The target was the ImpA N-terminal domain-containing protein from Enterobacteriaceae.

Target sequence: MSMLNTLLSACQTEQEPLLVATRERVAQWGSWLQPLSGQSPAGEDPGYDDDFQQMREEVNKLSGADTELICRLAEKLLTTTAKDIRVATYYCRAKLHREGEQGLAEGLELLAGLLERFGP

Starting minibinder sequence: MRIYIDENDNVVVIDDPDVDDDEGFQQGIDIILDAIAEIRSKRRLSARKIDSLFILLMLLHDYYASR

Modelled complex:
């Protein structure tokens, strides 16, 4: 709650339109921010997961990276396996490449939501 | 730990025993929130600052995972 309110306050100079857009963007994340089923709502460390390893290999390509694949793998991991900061960070990098700074902002909003709900 | 992005857009990490782990983690979150606000108001982040944001996020993971 407080982190989302902090984001909204930071946009004070254009408060009304940015406030509405931010709330709508956070609402769009849906299952990406929902607790996972099982013992841990954040899931388990995905370090041995084949999708996670494939995503890291793709991210390490400075050029020619398949950013669509990175986004698909990140969605799958975040919604089925683990609410993992690294996965969300790789997602942010892919969104930056695909959509510029607007995509980066969307990814950072997701990451802020993940940190608020599943952080320490 | 104390973590921030300096005036040259580099990530700085300092082992500061006066800053507890929760406060250090919150400093990272505040940097993320400031970046979102900057994009929405000005849309100009340097490439170095963007790279430092990603480095900072990976460091937050490593720090948090080690607890």
């Amino acid at each position: 709650m407080s982190m989302l309110n902090t984001l909204l306050s930071a946009c004070q100079t254009e408060q009304e339109p940015l406030l509405v857009a931010t709330r709508e963007r956070v609402a769009q994340w849906g299952s990406w921010l929902q607790p996972l089923s099982g013992q841990s709502p954040a899931g388990e460390d995905p370090g041995y997961d084949d999708d996670f390893q494939q995503m890291r290999e793709e991210v390490n390509k400075l050029s020619g990276a398949d950013t669509e694949l990175i986004c698909r793998l990140a969605e799958k991991l975040l919604t089925t396996t683990a609410k993992d900061i690294r996965v969300a960070t790789y997602y942010c990098r892919a969104k930056l490449h695909r959509e510029g700074e607007q995509g980066l902002a969307e990814g950072l909003e997701l990451l802020a939501g993940l940190l608020e709900r599943f952080g320490p | 730990m104390r973590i921030y992005i300096d005036e040259n857009d580099n990530v700085v990490v300092i082992d500061d025993p006066d800053v507890d782990d929760d406060e250090g983690f919150q400093q990272g979150i505040d940097i993320i929130l400031d970046a979102i606000a900057e994009i929405r108001s000005k849309r100009r982040l340097s490439a170095r600052k963007i790279d430092s944001l990603f480095i900072l996020l990976m460091l937050l993971h490593d720090y948090y995972a080690s607890r």

All structures and binding effects described here were predicted by computation, not measured by experiment.

The first candidate carried L33K, in helix 1 of the binder, where the leucine had rested against target residues M3, T6 and L7. For this variant, the interface was predicted to be about as strong as in the starting design. The lysine formed a salt bridge with target E116, and binder I29 also came into contact with that glutamate. The new ion pair may have roughly repaid the loss of hydrophobic packing. The starting design remained the parent sequence, the one on which further changes were made.

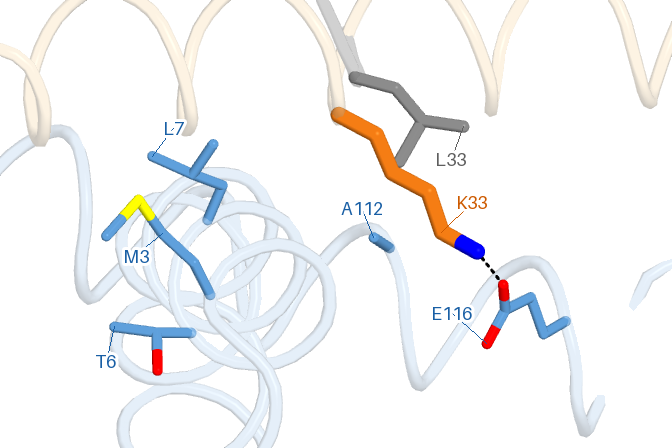
L33K near target M3, T6, L7 and E116, with the old side chain in gray, the new one in orange and target residues in blue. In every panel, a dashed line is a polar contact in that particular model; the text goes by what most predictions agree on, which may be fewer bonds.

In helix 2, L57Y replaced a leucine that lay against target T89 and L111. Swapping in tyrosine was predicted to leave a far weaker binder. No reliable model of the complex emerged, so new contacts could not be assigned. Possibly the site had too little room for a rigid aromatic ring. The change was not kept.

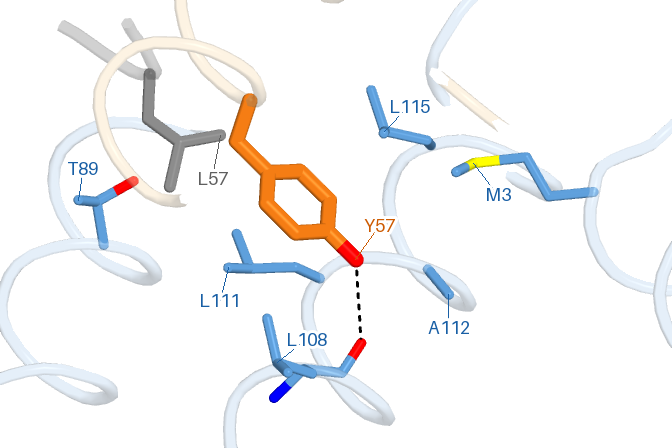
L57Y beside target T89, L108, L111 and L115.

H61Q altered a helix 2 histidine that touched target I85 and R86 and formed a hydrogen bond with the arginine. In this variant, the modelled association was about as strong as in the parent sequence. Glutamine retained the packing without the hydrogen bond. Elsewhere, binder M58 drew away from target R86 and T89, while binder I39 reached target Q102 and binder R67 reached target P120. The hydrogen bond appeared dispensable, although these shifts may have masked its loss. H61 was retained.

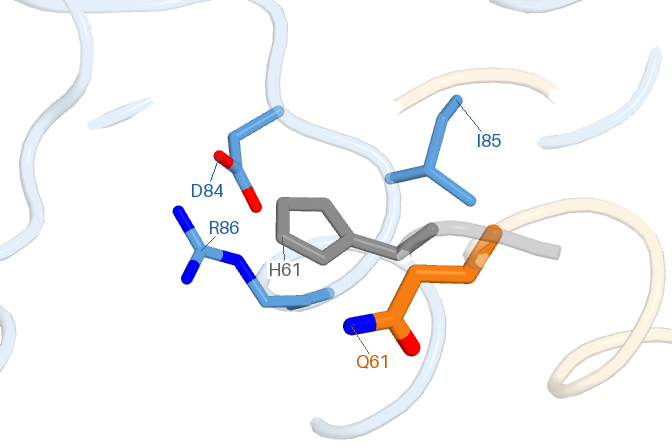
H61Q with target D84, I85 and R86.

The next candidate, I32L, moved the branch point of a helix 1 side chain that contacted target L108. Relative to the parent sequence, the change was predicted to disfavor complex formation. The leucine met target L111 and A112 instead of L108, and binder Y64 lost contact with target P120. Because the two isomers are alike in size and hydrophobicity, the penalty probably arose from shape. Isoleucine stayed.

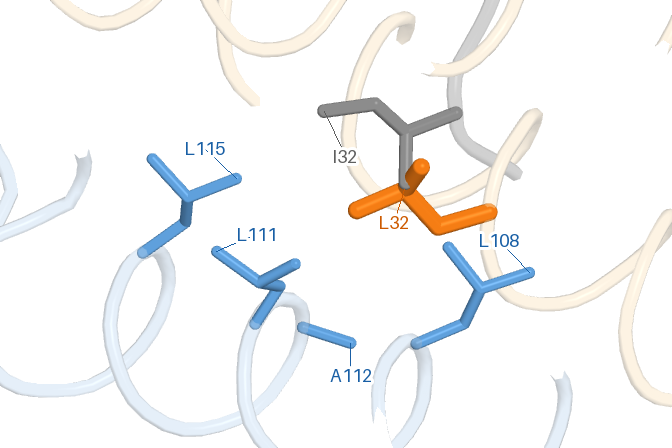
I32L alongside target L108, L111, A112 and L115.

Farther along helix 1, I39R replaced an isoleucine nestled against target E101, L104 and A105. With this change made, the binder was expected to bind far worse. The candidate could not be placed on the target with any certainty. Arginine might in principle have paired with E101, but the result suggested that compact, nonpolar packing mattered more at this site. The parent sequence stood.

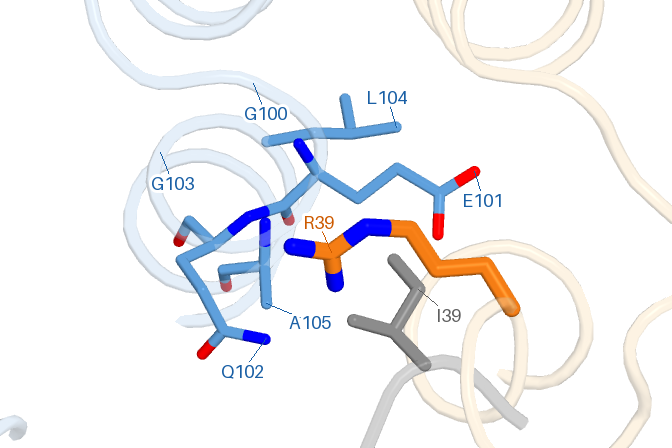
I39R overlaid on the parent's pose, near target E101, Q102, L104 and A105.

F25L removed an aromatic ring in binder helix 1 that had leaned on target L115 and P120. Versus the parent sequence, the candidate was computed to bind about equally well. Leucine preserved both contacts and also touched target G119, suggesting that an aliphatic side chain could cover this patch as adequately as a ring. The change was not carried forward.

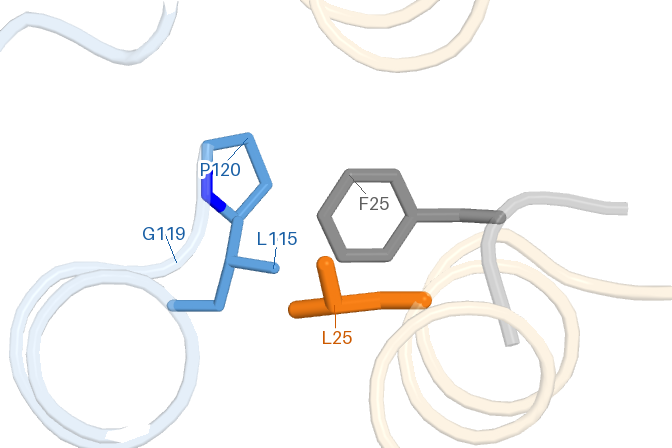
F25L with target L115, G119 and P120.

F54Y added a hydroxyl group to a helix 2 phenylalanine surrounded by target T89, C92, R93, L96 and L104. For this variant, the predicted interface was far weaker. No dependable bound arrangement was obtained, leaving the parent structure as the only guide. A closely enclosed ring may have had no space for the extra oxygen, and burying a hydroxyl without a hydrogen-bond partner is generally costly. Phenylalanine was retained.

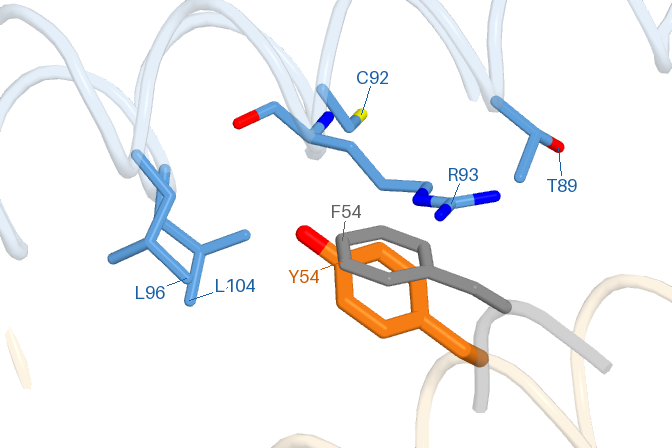
F54Y among target T89, C92, R93, L96 and L104.

L33Y returned to the helix 1 leucine that contacted target M3, T6 and L7. Swapping in tyrosine was predicted to make a stronger binder. The ring lay against a different set of target residues, L19, T22, R23, A112 and E116, and the tyrosine formed a hydrogen bond with E116. Binder R40 also gained contact with target A105, and binder L60 with target L115. Since lysine had reached E116 without benefit, the advantage probably came from combining a polar interaction with broad packing. This candidate became the parent sequence.

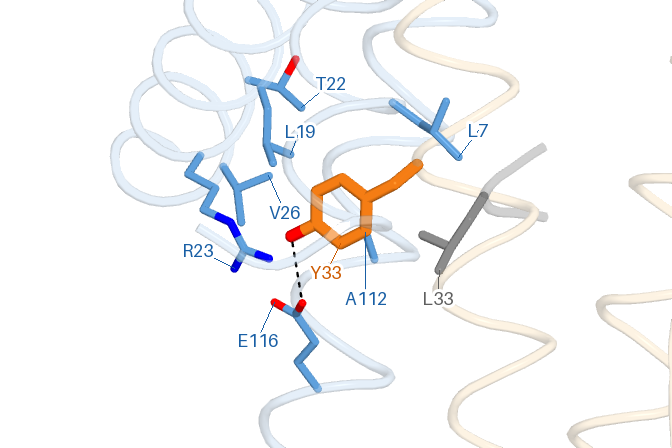
L33Y among target L19, T22, R23, A112 and E116.

On that background, H61D put an acidic residue in place of the helix 2 histidine that adjoined target I85 and was hydrogen-bonded to target R86. In this variant, computed binding was about as strong as in the parent sequence. Aspartate touched only I85 and formed no salt bridge with R86. Binder I39 gained target Q102, whereas binder R40, M58 and L60 lost target A105, R86 and L115, respectively. As with glutamine, the histidine's hydrogen bond seemed to matter little. The change was set aside.

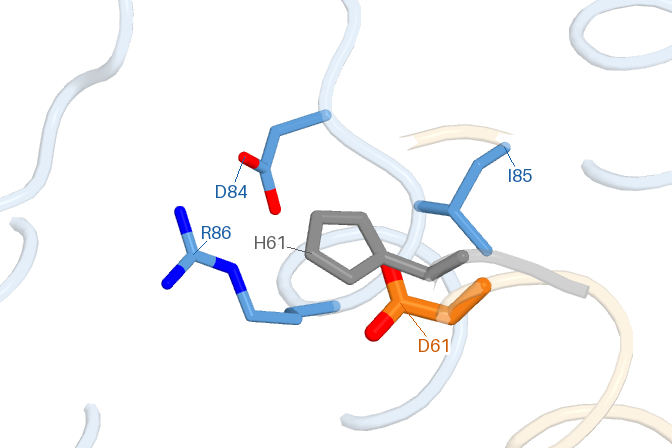
H61D beside target D84, I85 and R86.

L57G removed the helix 2 side chain that rested on target T89 and L111. Relative to the parent sequence, the change was predicted to favor complex formation. Glycine itself only grazed target I85 and T89, but binder I32 now reached target L111, and binder Y64 formed a hydrogen bond with the backbone of target F118. Glycine usually destabilizes a helix, yet here the loss of bulk may have let neighboring residues settle against the target, a reading consistent with the large penalty for tyrosine. L57G joined L33Y in the parent sequence.

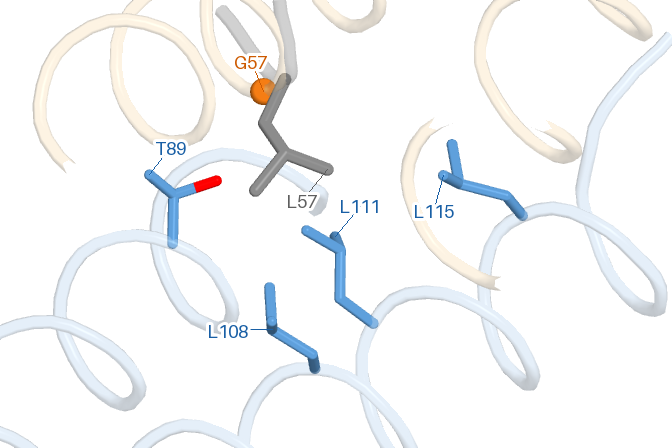
L57G facing target T89, L108, L111 and L115.

R40T shortened a helix 1 residue with mixed surroundings. The arginine made a salt bridge with target E109 and a hydrogen bond with target Q102, and it lay against target A105 and the like-charged target R25. With threonine in its place, the binder was expected to bind worse. The new residue made no persistent contact, and binder F25 and I36 lost target G119 and T22, respectively. The arginine's reach and polar partners apparently outweighed any repulsion from R25, and it was retained.

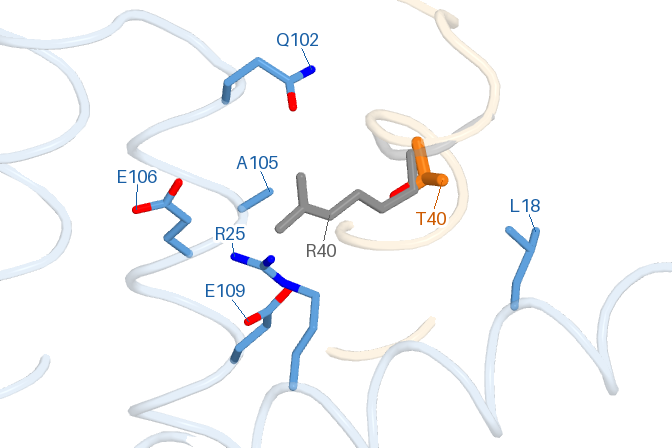
R40T near target R25, Q102, A105 and E109.

One helical turn away, I36Y replaced an isoleucine in contact with target T22, L108 and E109. Versus the parent sequence, this candidate was computed to bind worse. Tyrosine formed hydrogen bonds with target R25 and E109 and lay against A105 and E109, but it no longer touched T22 or L108, and the salt bridge from binder R40 to E109 disappeared. The new hydrogen bonds probably failed to repay the displaced packing and ion pair. The change was not kept.

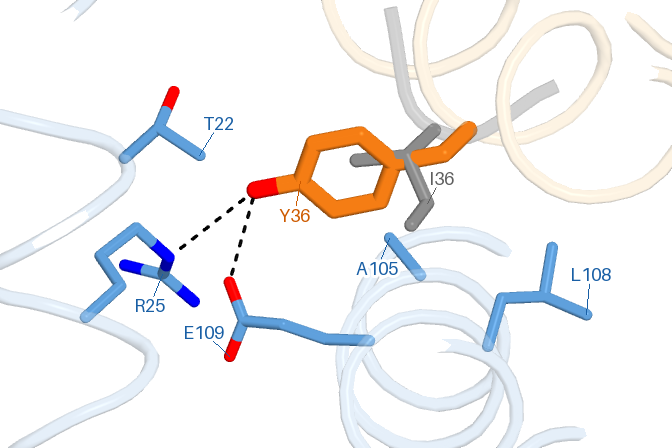
I36Y with target T22, R25, A105, L108 and E109.

Near the end of helix 2, Y64I replaced a tyrosine that touched target I85 and G119 and was hydrogen-bonded to the backbone of target F118. For this variant, the interface was predicted to be stronger. Isoleucine contacted only G119, while the adjacent binder residue Y63 came to rest on target P120. A smaller side chain may have allowed this end of the helix to fit more comfortably, although the contacts alone did not account for the gain. Y64I was incorporated into the parent sequence.

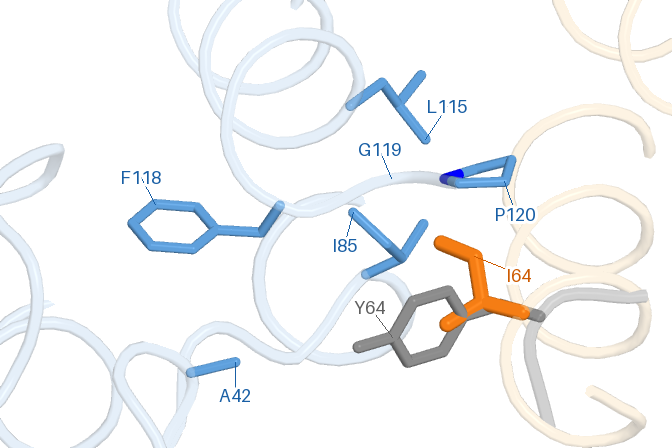
Y64I beside target I85, F118, G119 and P120.

I39F introduced a ring at the helix 1 position where isoleucine met target E101, L104 and A105. Swapping in phenylalanine was predicted to leave a weaker binder. The ring kept E101 and A105 but exchanged the hydrophobic L104 for the polar target residue Q102. Together with the arginine result, this suggested that the site suited a compact side chain and that hydrophobicity alone was insufficient. I39 stayed.

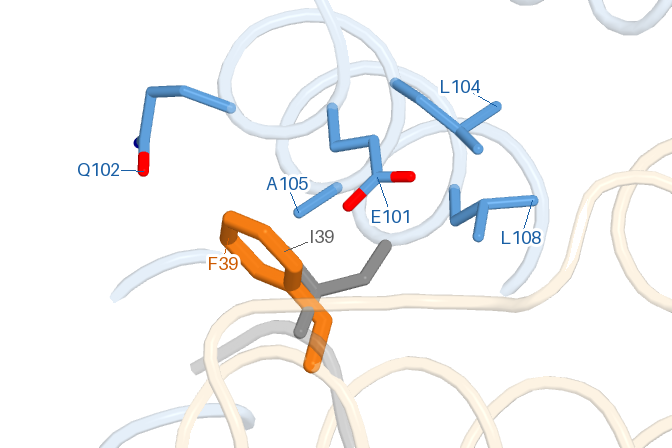
I39F near target E101, Q102, L104 and A105.

F25W enlarged the helix 1 ring that by now covered target L115, G119 and P120. In this variant, modelled binding was about as strong as in the parent sequence. Tryptophan kept those contacts, reached target I85 and formed a hydrogen bond with the backbone of L115. Meanwhile, binder I64 replaced binder Y63 against target P120. Added contacts thus brought no clear advantage, and, as leucine had suggested, the position seemed tolerant of hydrophobic residues of different sizes. The parent sequence was unchanged.

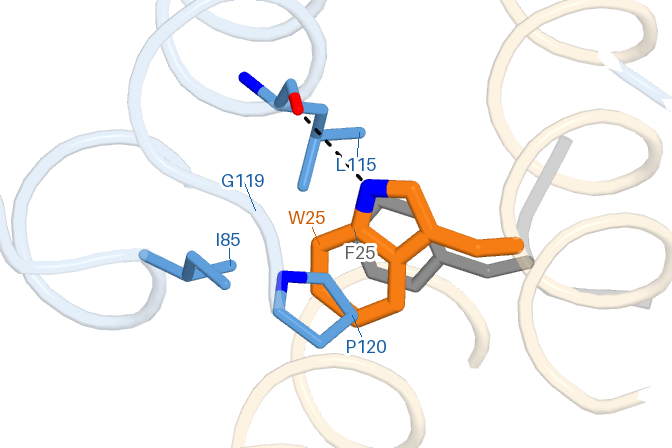
F25W alongside target I85, L115, G119 and P120.

In helix 2, M58F replaced a flexible methionine that touched target R86. Relative to the parent sequence, the change was predicted to leave complex formation essentially unaffected. Phenylalanine spread across target R86, T89 and Y90, and the contacts did not reveal why this wider coverage gave no benefit. Methionine was retained.

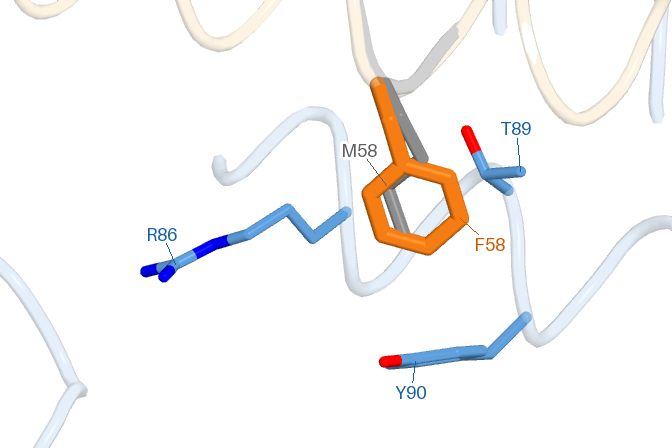
M58F with target R86, T89 and Y90.

I64F restored an aromatic ring to the helix 2 position where isoleucine contacted target G119. With this change made, the binder was expected to bind worse. Phenylalanine touched target G119 and P120, but binder Y63 lost its own contact with P120. Both aromatic residues examined at position 64 therefore fared worse than isoleucine, perhaps because a ring there hindered the seating of Y63. The change was not adopted.

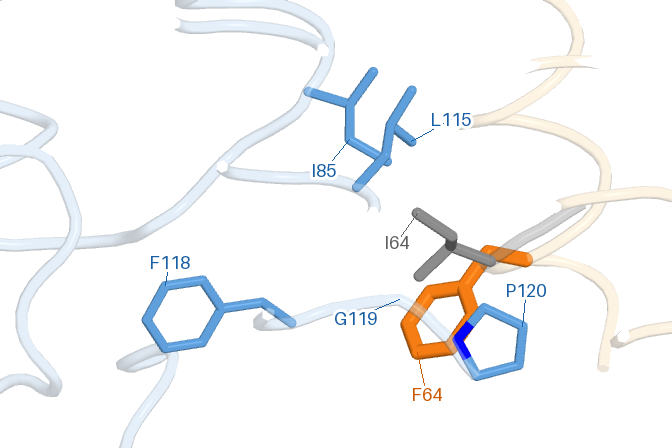
I64F near target I85, F118, G119 and P120.

The best design of the series combined L33Y, L57G and Y64I. It was predicted to bind far better than the starting design, and its interface was modelled with confidence.

Final minibinder sequence: MRIYIDENDNVVVIDDPDVDDDEGFQQGIDIIYDAIAEIRSKRRLSARKIDSLFILGMLLHDYIASR

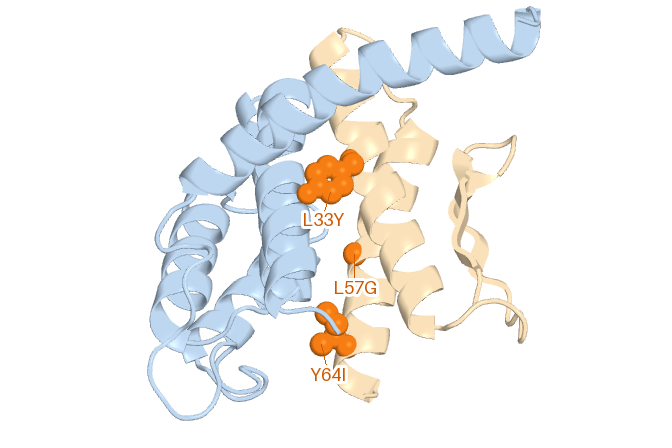
The whole final complex, with the target in pale blue, the binder in pale orange and the side chains that differ from the start as orange spheres.

Taken together, the predictions favored a binder whose two helices presented closely fitted nonpolar side chains to the target surface around L104, L108, L111 and L115. On binder helix 1, this meant isoleucine at positions 32, 36 and 39, supported by longer residues that combined packing with polar interactions: tyrosine at 33, hydrogen-bonded to target E116, and arginine at 40, paired with target E109. On helix 2, the predictions favored phenylalanine at 54, among target T89, C92, R93, L96 and L104, together with minimal bulk at 57 and isoleucine rather than an aromatic residue at 64. Binder positions 25, 58 and 61 tolerated the alternatives examined.

The changes most strongly disfavored in the predictions were arginine at binder position 39 and tyrosine at 54 or 57. Leucine at 32, aromatic rings at 36 or 39 and a short side chain at 40 were also expected to weaken binding. Extra contacts and hydrogen bonds were not reliably rewarded, and predicted binding appeared to depend more on whether each side chain fitted its site while leaving its neighbors free to engage the target.